# Reshaping a nanobody against a winged helix protein

We began with a nanobody that lay across the helices of its target, a winged helix DNA-binding domain-containing protein. All structures and binding effects here were computed rather than measured, and may be mistaken.

The target: MSEDGFDLIIHAPNRLKICALLDSVERAEFGVVQERLGVSASVLSKHVGVLMDAGYVRQDKAVRDTRQRVWLLLTSAGREAYRGHVAALHEIVAQASEPAVGGGDA

The starting nanobody: QLQLQESGPGLVKPSETLSLTCTVSGGSVSSSGYLNSWIRQPPGKGLEWIGHILGAEFPHYNPSLENRVTISVDTSKNQFSLKLSSVTAADTAVYYCARLAFYEDSSEPRVYRGQGTLVTVSS

The predicted pose of the binder on its target:
């Protein structure tokens, strides 16, 4: 594609994982995302905050069975940005001019 | 010394499933900051991305192939794999596994790619 989809907000291991998880579901509880990423609540909250400030993730709070639950969702803009970023990464991989034979420099 | 080696059958019959494995040496297949990818080059054409898997459970596939492709990880063998179902002659290509390394917020991702393996789909 001619548009530059490479997105530095998404291009971080934890934020890429958050976007990938949320792209695969309609929504996910904060605790479920935390367990799947294997990070502390404070680390997850920091990255979610960055994604929310960018408009890529929304946080919904709802009471169910007298408990407040926090749900994370990828917004339309976030899904589009994530898909554009992934396409940019795939272009980088496809445009690599050297077939790498790793280990030659040992 | 990160190394990637493709393995699998070089000849597959039409309508069957193409199955390839990439063995990773010198690093963990599940390492954070890597995308484990499959790409292919049909004869006389450019490289085409098939898909990737981030970690062991976050796959993303080329929309033109997504109904036929599965990428998975076997951490016990330090491998990731490609299955492409219902193949036709159009799927004949040199298949490469690749890992894209991104070092946190670096804008200089590094690509490691195997030597490739030719898979021919022939009746």

Numbering runs sequentially along each chain, and residues are the binder's unless assigned to the target.

In the CDR2 loop, His52 hydrogen-bonded to target His90, Glu57 formed a salt bridge with target Arg36, and Leu54 and Phe58 covered target Leu16, Lys17, Ala20 and Leu21. In CDR3, Leu100 rested against target Leu89, Ile92 and Val93, and Phe102 against target His11, Pro13 and Leu16.

## Tyr52 and Val58

The model suggested that tyrosine in place of His52, with valine in place of Phe58, greatly loosened binding relative to the start. No reliable pose emerged. The mutations may have disturbed the bond to target His90 and uncovered target Ala20 and Leu21.

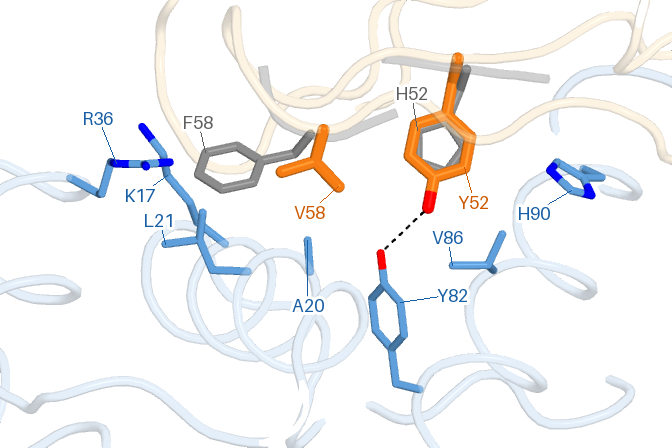
Tyr52 and Val58 near target Leu21 and His90, with old side chains gray, new ones orange and target residues blue. These views use one predicted model apiece and draw its polar contacts as dashes; the description keeps to bonds found in a majority of the models.

## Trp57 and Met112

With tryptophan in place of Glu57 and methionine in place of Tyr112, the starting binder showed a large loss of predicted affinity. Its placement became uncertain. Tyr112 had made no lasting contact, so removing the charge that paired with target Arg36 seemed the likelier cause.

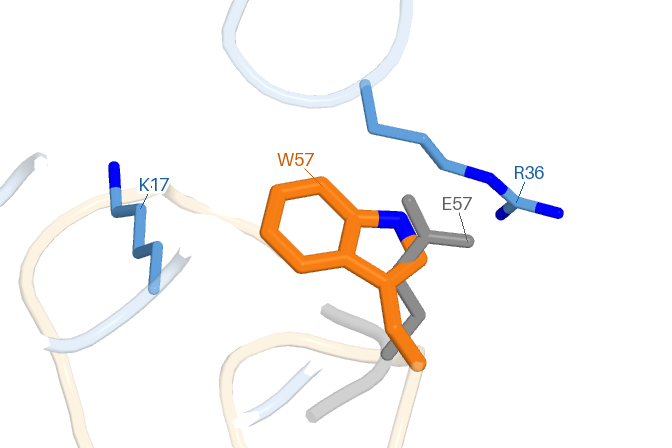
Tryptophan in place of Glu57, near target Lys17 and Arg36.

## Gly105 and Asp106

With glycine in place of Asp105 and aspartate in place of Ser106, computed affinity was far higher than at the start. Position 105 still only grazed target Leu8 and His11, but position 106 went from brushing that histidine to forming a backbone hydrogen bond with it. Phe102 also reached target Ala12. Glycine's flexibility may have let the loop settle, and both mutations were kept.

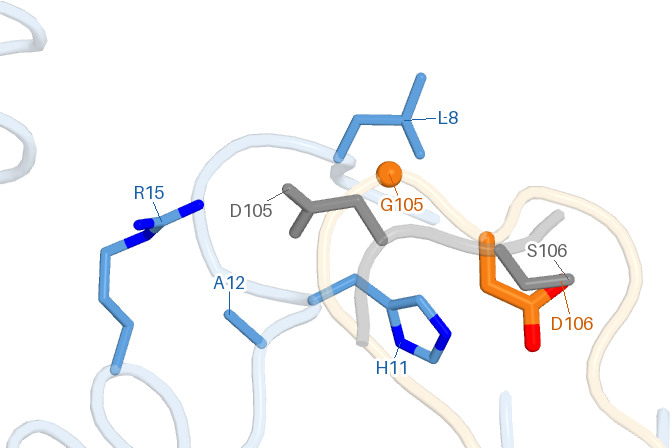
Gly105 and Asp106 near target Leu8, His11 and Ala12.

## His105 and Leu106

For histidine in place of Gly105 and leucine in place of Asp106, the prediction was much weaker binding than for the best design so far. Neither held a contact, and the bond to target His11 vanished. Perhaps this turn could not accommodate the bulk.

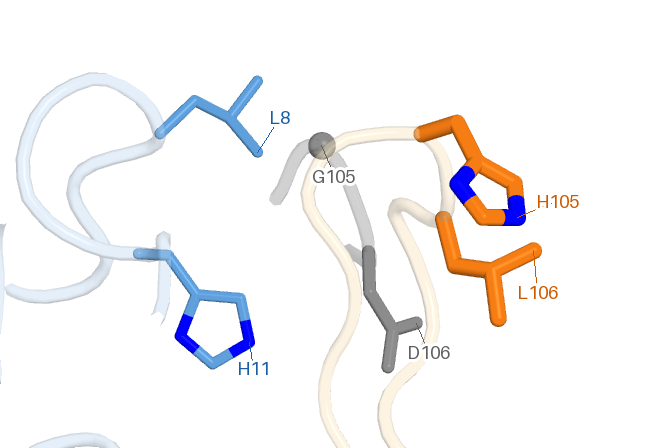
His105 and Leu106 with target Leu8 and His11.

## Gly103 and Leu105

With glycine in place of Tyr103 and leucine in place of Gly105, modelled binding was far worse. Both positions lost their light touch on target His11, and Asp106, though unchanged, lost its bond there. That suggested the bond depended on the surrounding loop's shape.

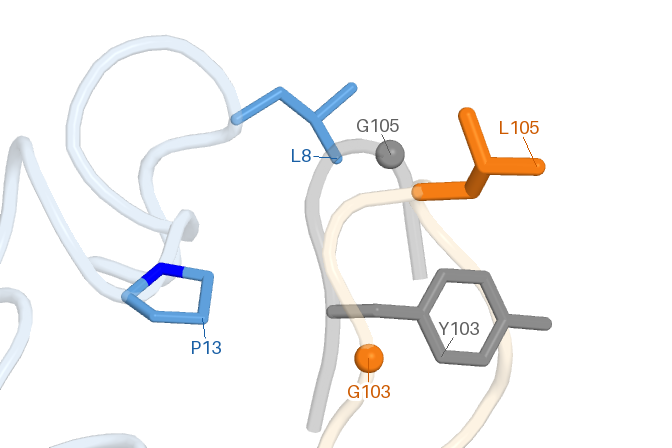
Gly103 and Leu105 with target Leu8 and Pro13.

## Asn100 and Tyr102

The model indicated that asparagine in place of Leu100, with tyrosine in place of Phe102, loosened binding sharply. It offered no dependable pose. Both mutations added polar groups where nonpolar side chains had packed, and target Leu89, Ile92 and Val93 would presumably be poor partners for an amide.

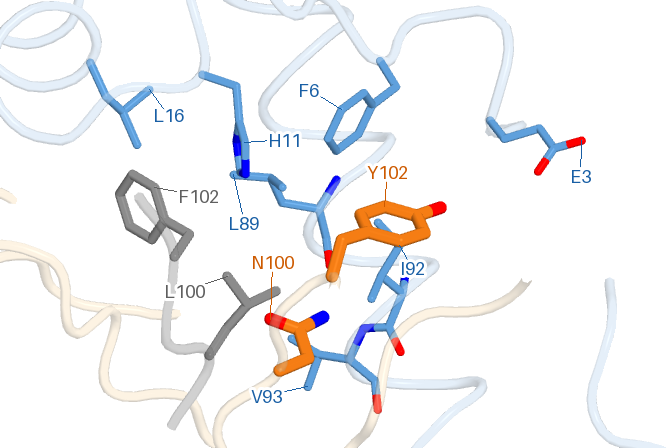
Asn100 and Tyr102, laid onto the earlier pose, near target His11, Leu89 and Ile92.

## Gln37 and Ile54

The binder carrying glutamine in place of Ser37 and isoleucine in place of Leu54 showed a steep drop in predicted affinity. It could not be placed reliably. Glutamine might have crowded target Val93, which serine had only skimmed, or isoleucine's branching might have fitted target Leu16 and Lys17 poorly.

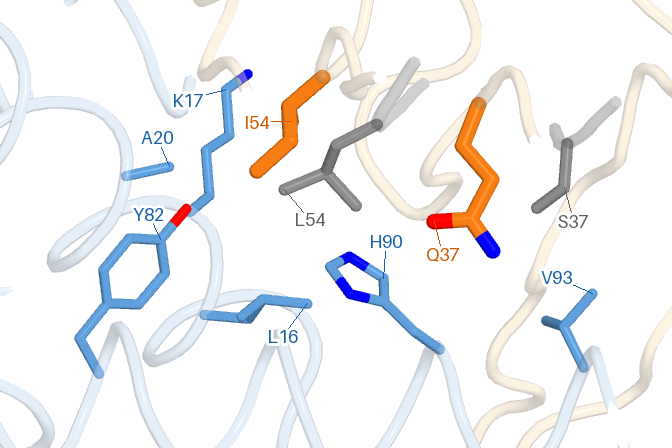
Gln37 and Ile54 near target Leu16, Lys17 and Val93.

## Ile102 and Asp104

With isoleucine in place of Phe102 and aspartate in place of Glu104, expected affinity was higher than that of the best design so far. Both smaller residues kept the old contacts: Ile102 with target His11, Ala12, Pro13 and Leu16, and Asp104 with target Ala12 and, through a salt bridge, Arg15. Ser32 gained packing against target Lys17, while Asp106 lost its backbone bond. These contacts did not clearly explain the gain, but both mutations were carried forward.

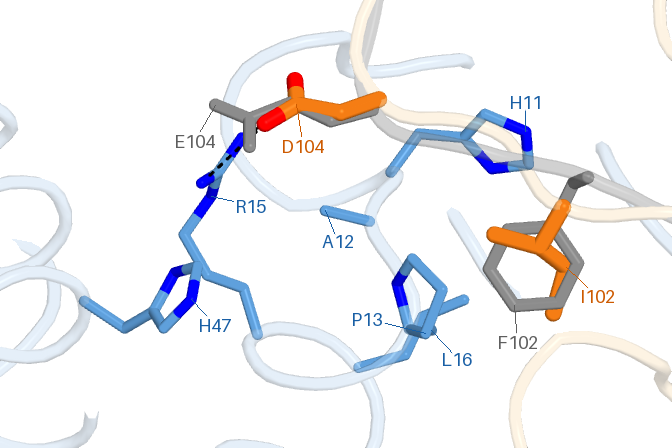
Ile102 and Asp104 near target Ala12, Pro13 and Arg15.

## Asn54, Trp57 and Ala58

For asparagine in place of Leu54, tryptophan in place of Glu57 and alanine in place of Phe58, the prediction was greatly weakened binding. Positions 54 and 58 nearly let go of the helix beneath them. Trp57 traded the salt bridge for packing against target Lys17, Leu21 and Leu37. Even with new contacts from Leu35 and His60, that apparently could not compensate.

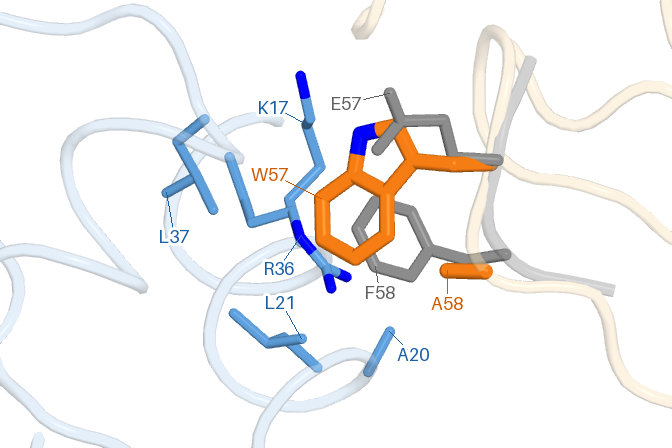
Trp57 and Ala58 near target Lys17, Leu21 and Arg36.

## Val98, Pro102 and Thr104

With valine in place of Ala98, proline in place of Ile102 and threonine in place of Asp104, computed binding was much worse. Val98 sat more firmly against target Val93, and Tyr103 gained contacts, but positions 102 and 104 disengaged. Proline may have bent the loop, and neutral threonine could not form the salt bridge to target Arg15.

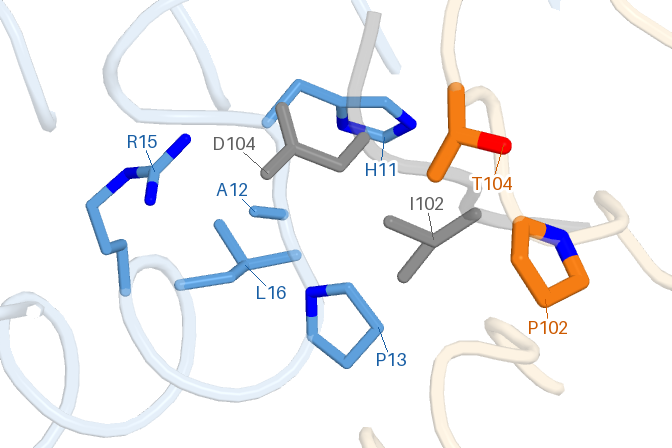
Pro102 and Thr104 with target Ala12, Pro13 and Arg15.

## Lys103, Asn107 and Asp108

The model suggested that lysine in place of Tyr103, asparagine in place of Ser107 and aspartate in place of Glu108 left binding about the same. Position 103 still grazed the target, 107 still met target Leu8, and 108 stayed free. These positions seemed tolerant, and the mutations were not kept.

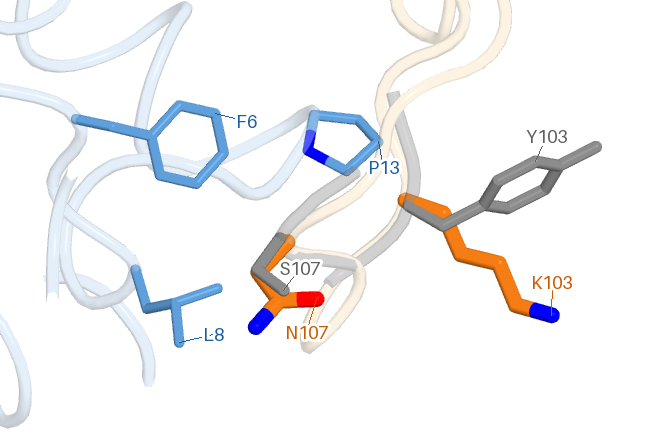
Lys103 and Asn107 near target Phe6, Leu8 and Pro13.

## Tyr102 and Phe111

The design with tyrosine in place of Ile102 and phenylalanine in place of Val111 showed a large loss of predicted affinity. No trustworthy pose was found. The rings may have been too large for the spaces beside target Pro13 and Val93, respectively.

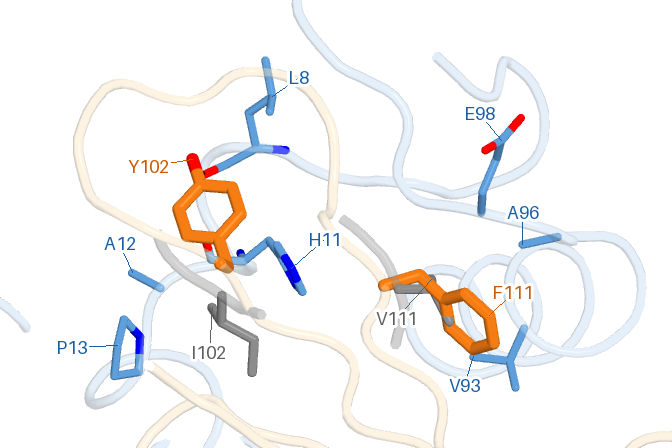
Tyr102 and Phe111 near target Pro13, Val93 and Ala96.

## Glu58 and Trp106

With glutamate in place of Phe58 and tryptophan in place of Asp106, modelled affinity was far lower. The pose was again uncertain. Asp106 had been touching only lightly, whereas Phe58 had covered target Lys17, Ala20 and Leu21, a largely nonpolar patch that probably disfavored a carboxylate.

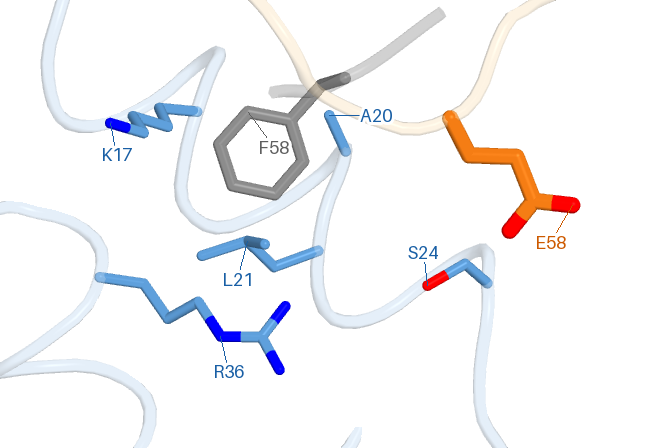
Glutamate in place of Phe58, near target Lys17, Ala20 and Leu21.

## Gly31, Leu56 and Asp101

For glycine in place of Ser31, leucine in place of Ala56 and aspartate in place of Ala101, the prediction was improved binding over the best design so far. None of the new residues held a contact, so the effect was probably indirect. Ser32 exchanged packing for a backbone hydrogen bond to target Lys17, and Asp106 regained its bond to target His11, although Leu35 and Phe58 lost some packing. All three mutations were kept.

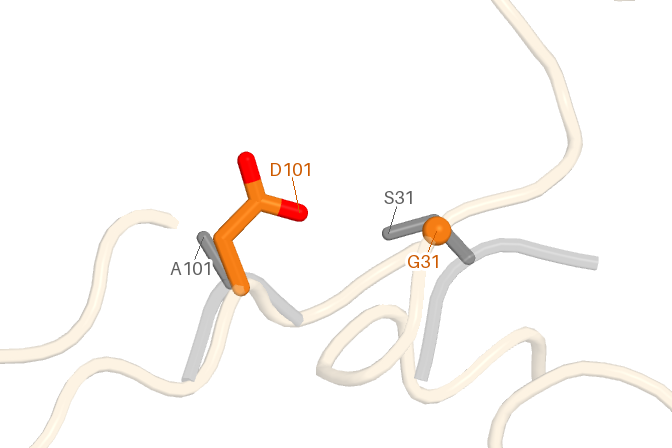
Gly31 and Asp101, with no target residue close enough to draw.

## Trp54, Leu102 and Val107

With tryptophan in place of Leu54, leucine in place of Ile102 and valine in place of Ser107, predicted binding was far worse. Tryptophan may have crowded target Leu16 and Lys17, but with every mutation at a contact and no reliable pose, the cause remained open.

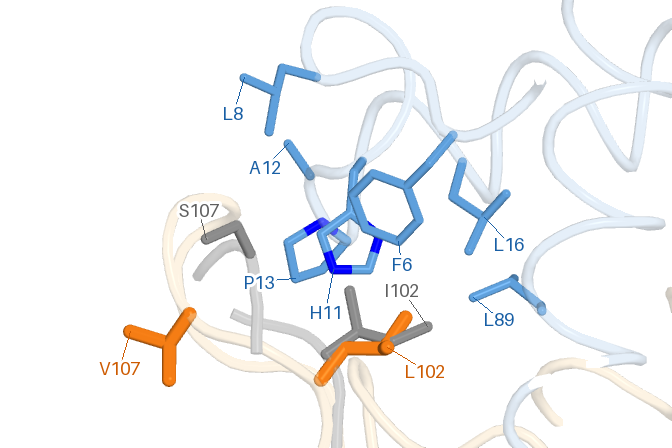
Leu102 and Val107 near target Leu8, His11 and Pro13.

## Met102 and Trp106

The modelled complex suggested that methionine in place of Ile102, with tryptophan in place of Asp106, loosened binding. Methionine kept isoleucine's contacts and added target Leu16, but Trp106 lost hold of target His11. Asp104's salt bridge and Ser32's backbone bond also disappeared, and these polar losses seemingly outweighed the extra packing.

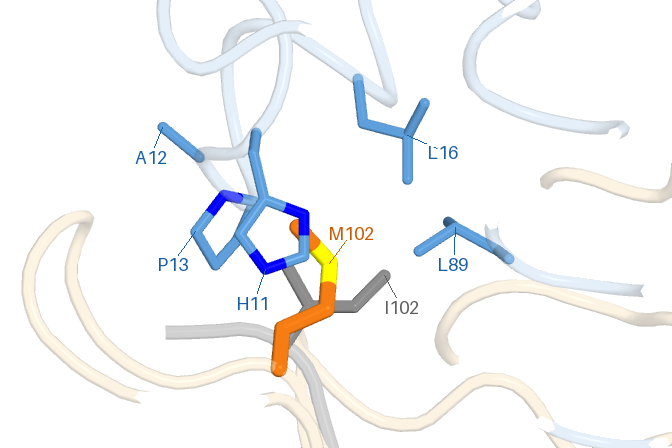
Methionine in place of Ile102, near target His11, Pro13 and Leu16.

## Val33 and Phe54

The binder carrying valine in place of Gly33 and phenylalanine in place of Leu54 showed a loss of computed affinity. Both now pressed against target Pro13, and Phe54 kept leucine's contacts, yet Ser32 lost its backbone bond to target Lys17. Added bulk may have displaced CDR1.

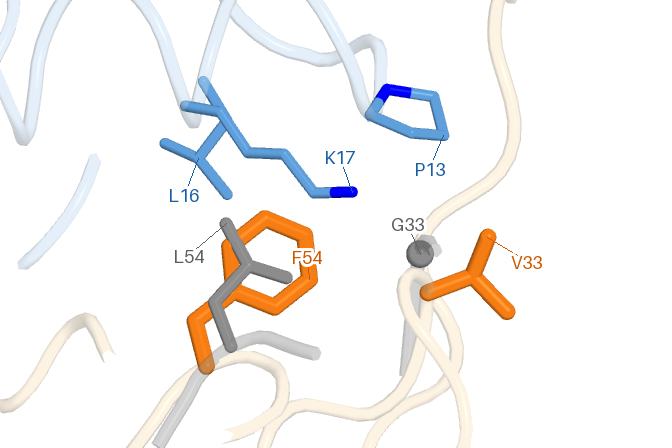
Val33 and Phe54 near target Pro13, Leu16 and Lys17.

## What the target wanted

The best design overall carried Gly31, Leu56, Asp101, Ile102, Asp104, Gly105 and Asp106. It had a confidently modelled interface and was predicted to bind far better than the start.

Its sequence: QLQLQESGPGLVKPSETLSLTCTVSGGSVSGSGYLNSWIRQPPGKGLEWIGHILGLEFPHYNPSLENRVTISVDTSKNQFSLKLSSVTAADTAVYYCARLDIYDGDSEPRVYRGQGTLVTVSS

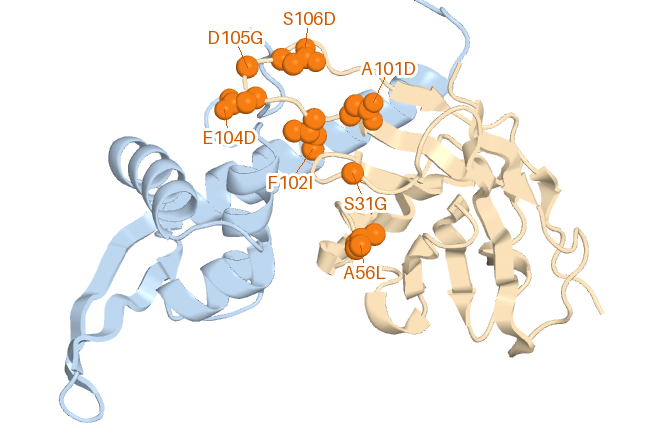
The final complex, with the target pale blue, the binder pale orange and mutated side chains as orange spheres.

The predictions favored a nonpolar core: Leu54 and Phe58 over target Leu16, Lys17 and Leu21, Leu100 against target Leu89, Ile92 and Val93, and a compact Ile102 beside target His11 to Pro13. Around it, they favored acids at 57 and 104 for target Arg36 and Arg15, and hydrogen bonds from Trp49 and His52 to target His90, Ser32 to target Lys17, and Asp106, beside a flexible Gly105, to target His11.

Because mutations always came in groups, each preference remained an inference. Still, the predictions argued against polar residues at 54, 58 or 100, proline or tyrosine at 102, bulk at 105 or 106, and extra packing gained at the cost of salt bridges or backbone hydrogen bonds.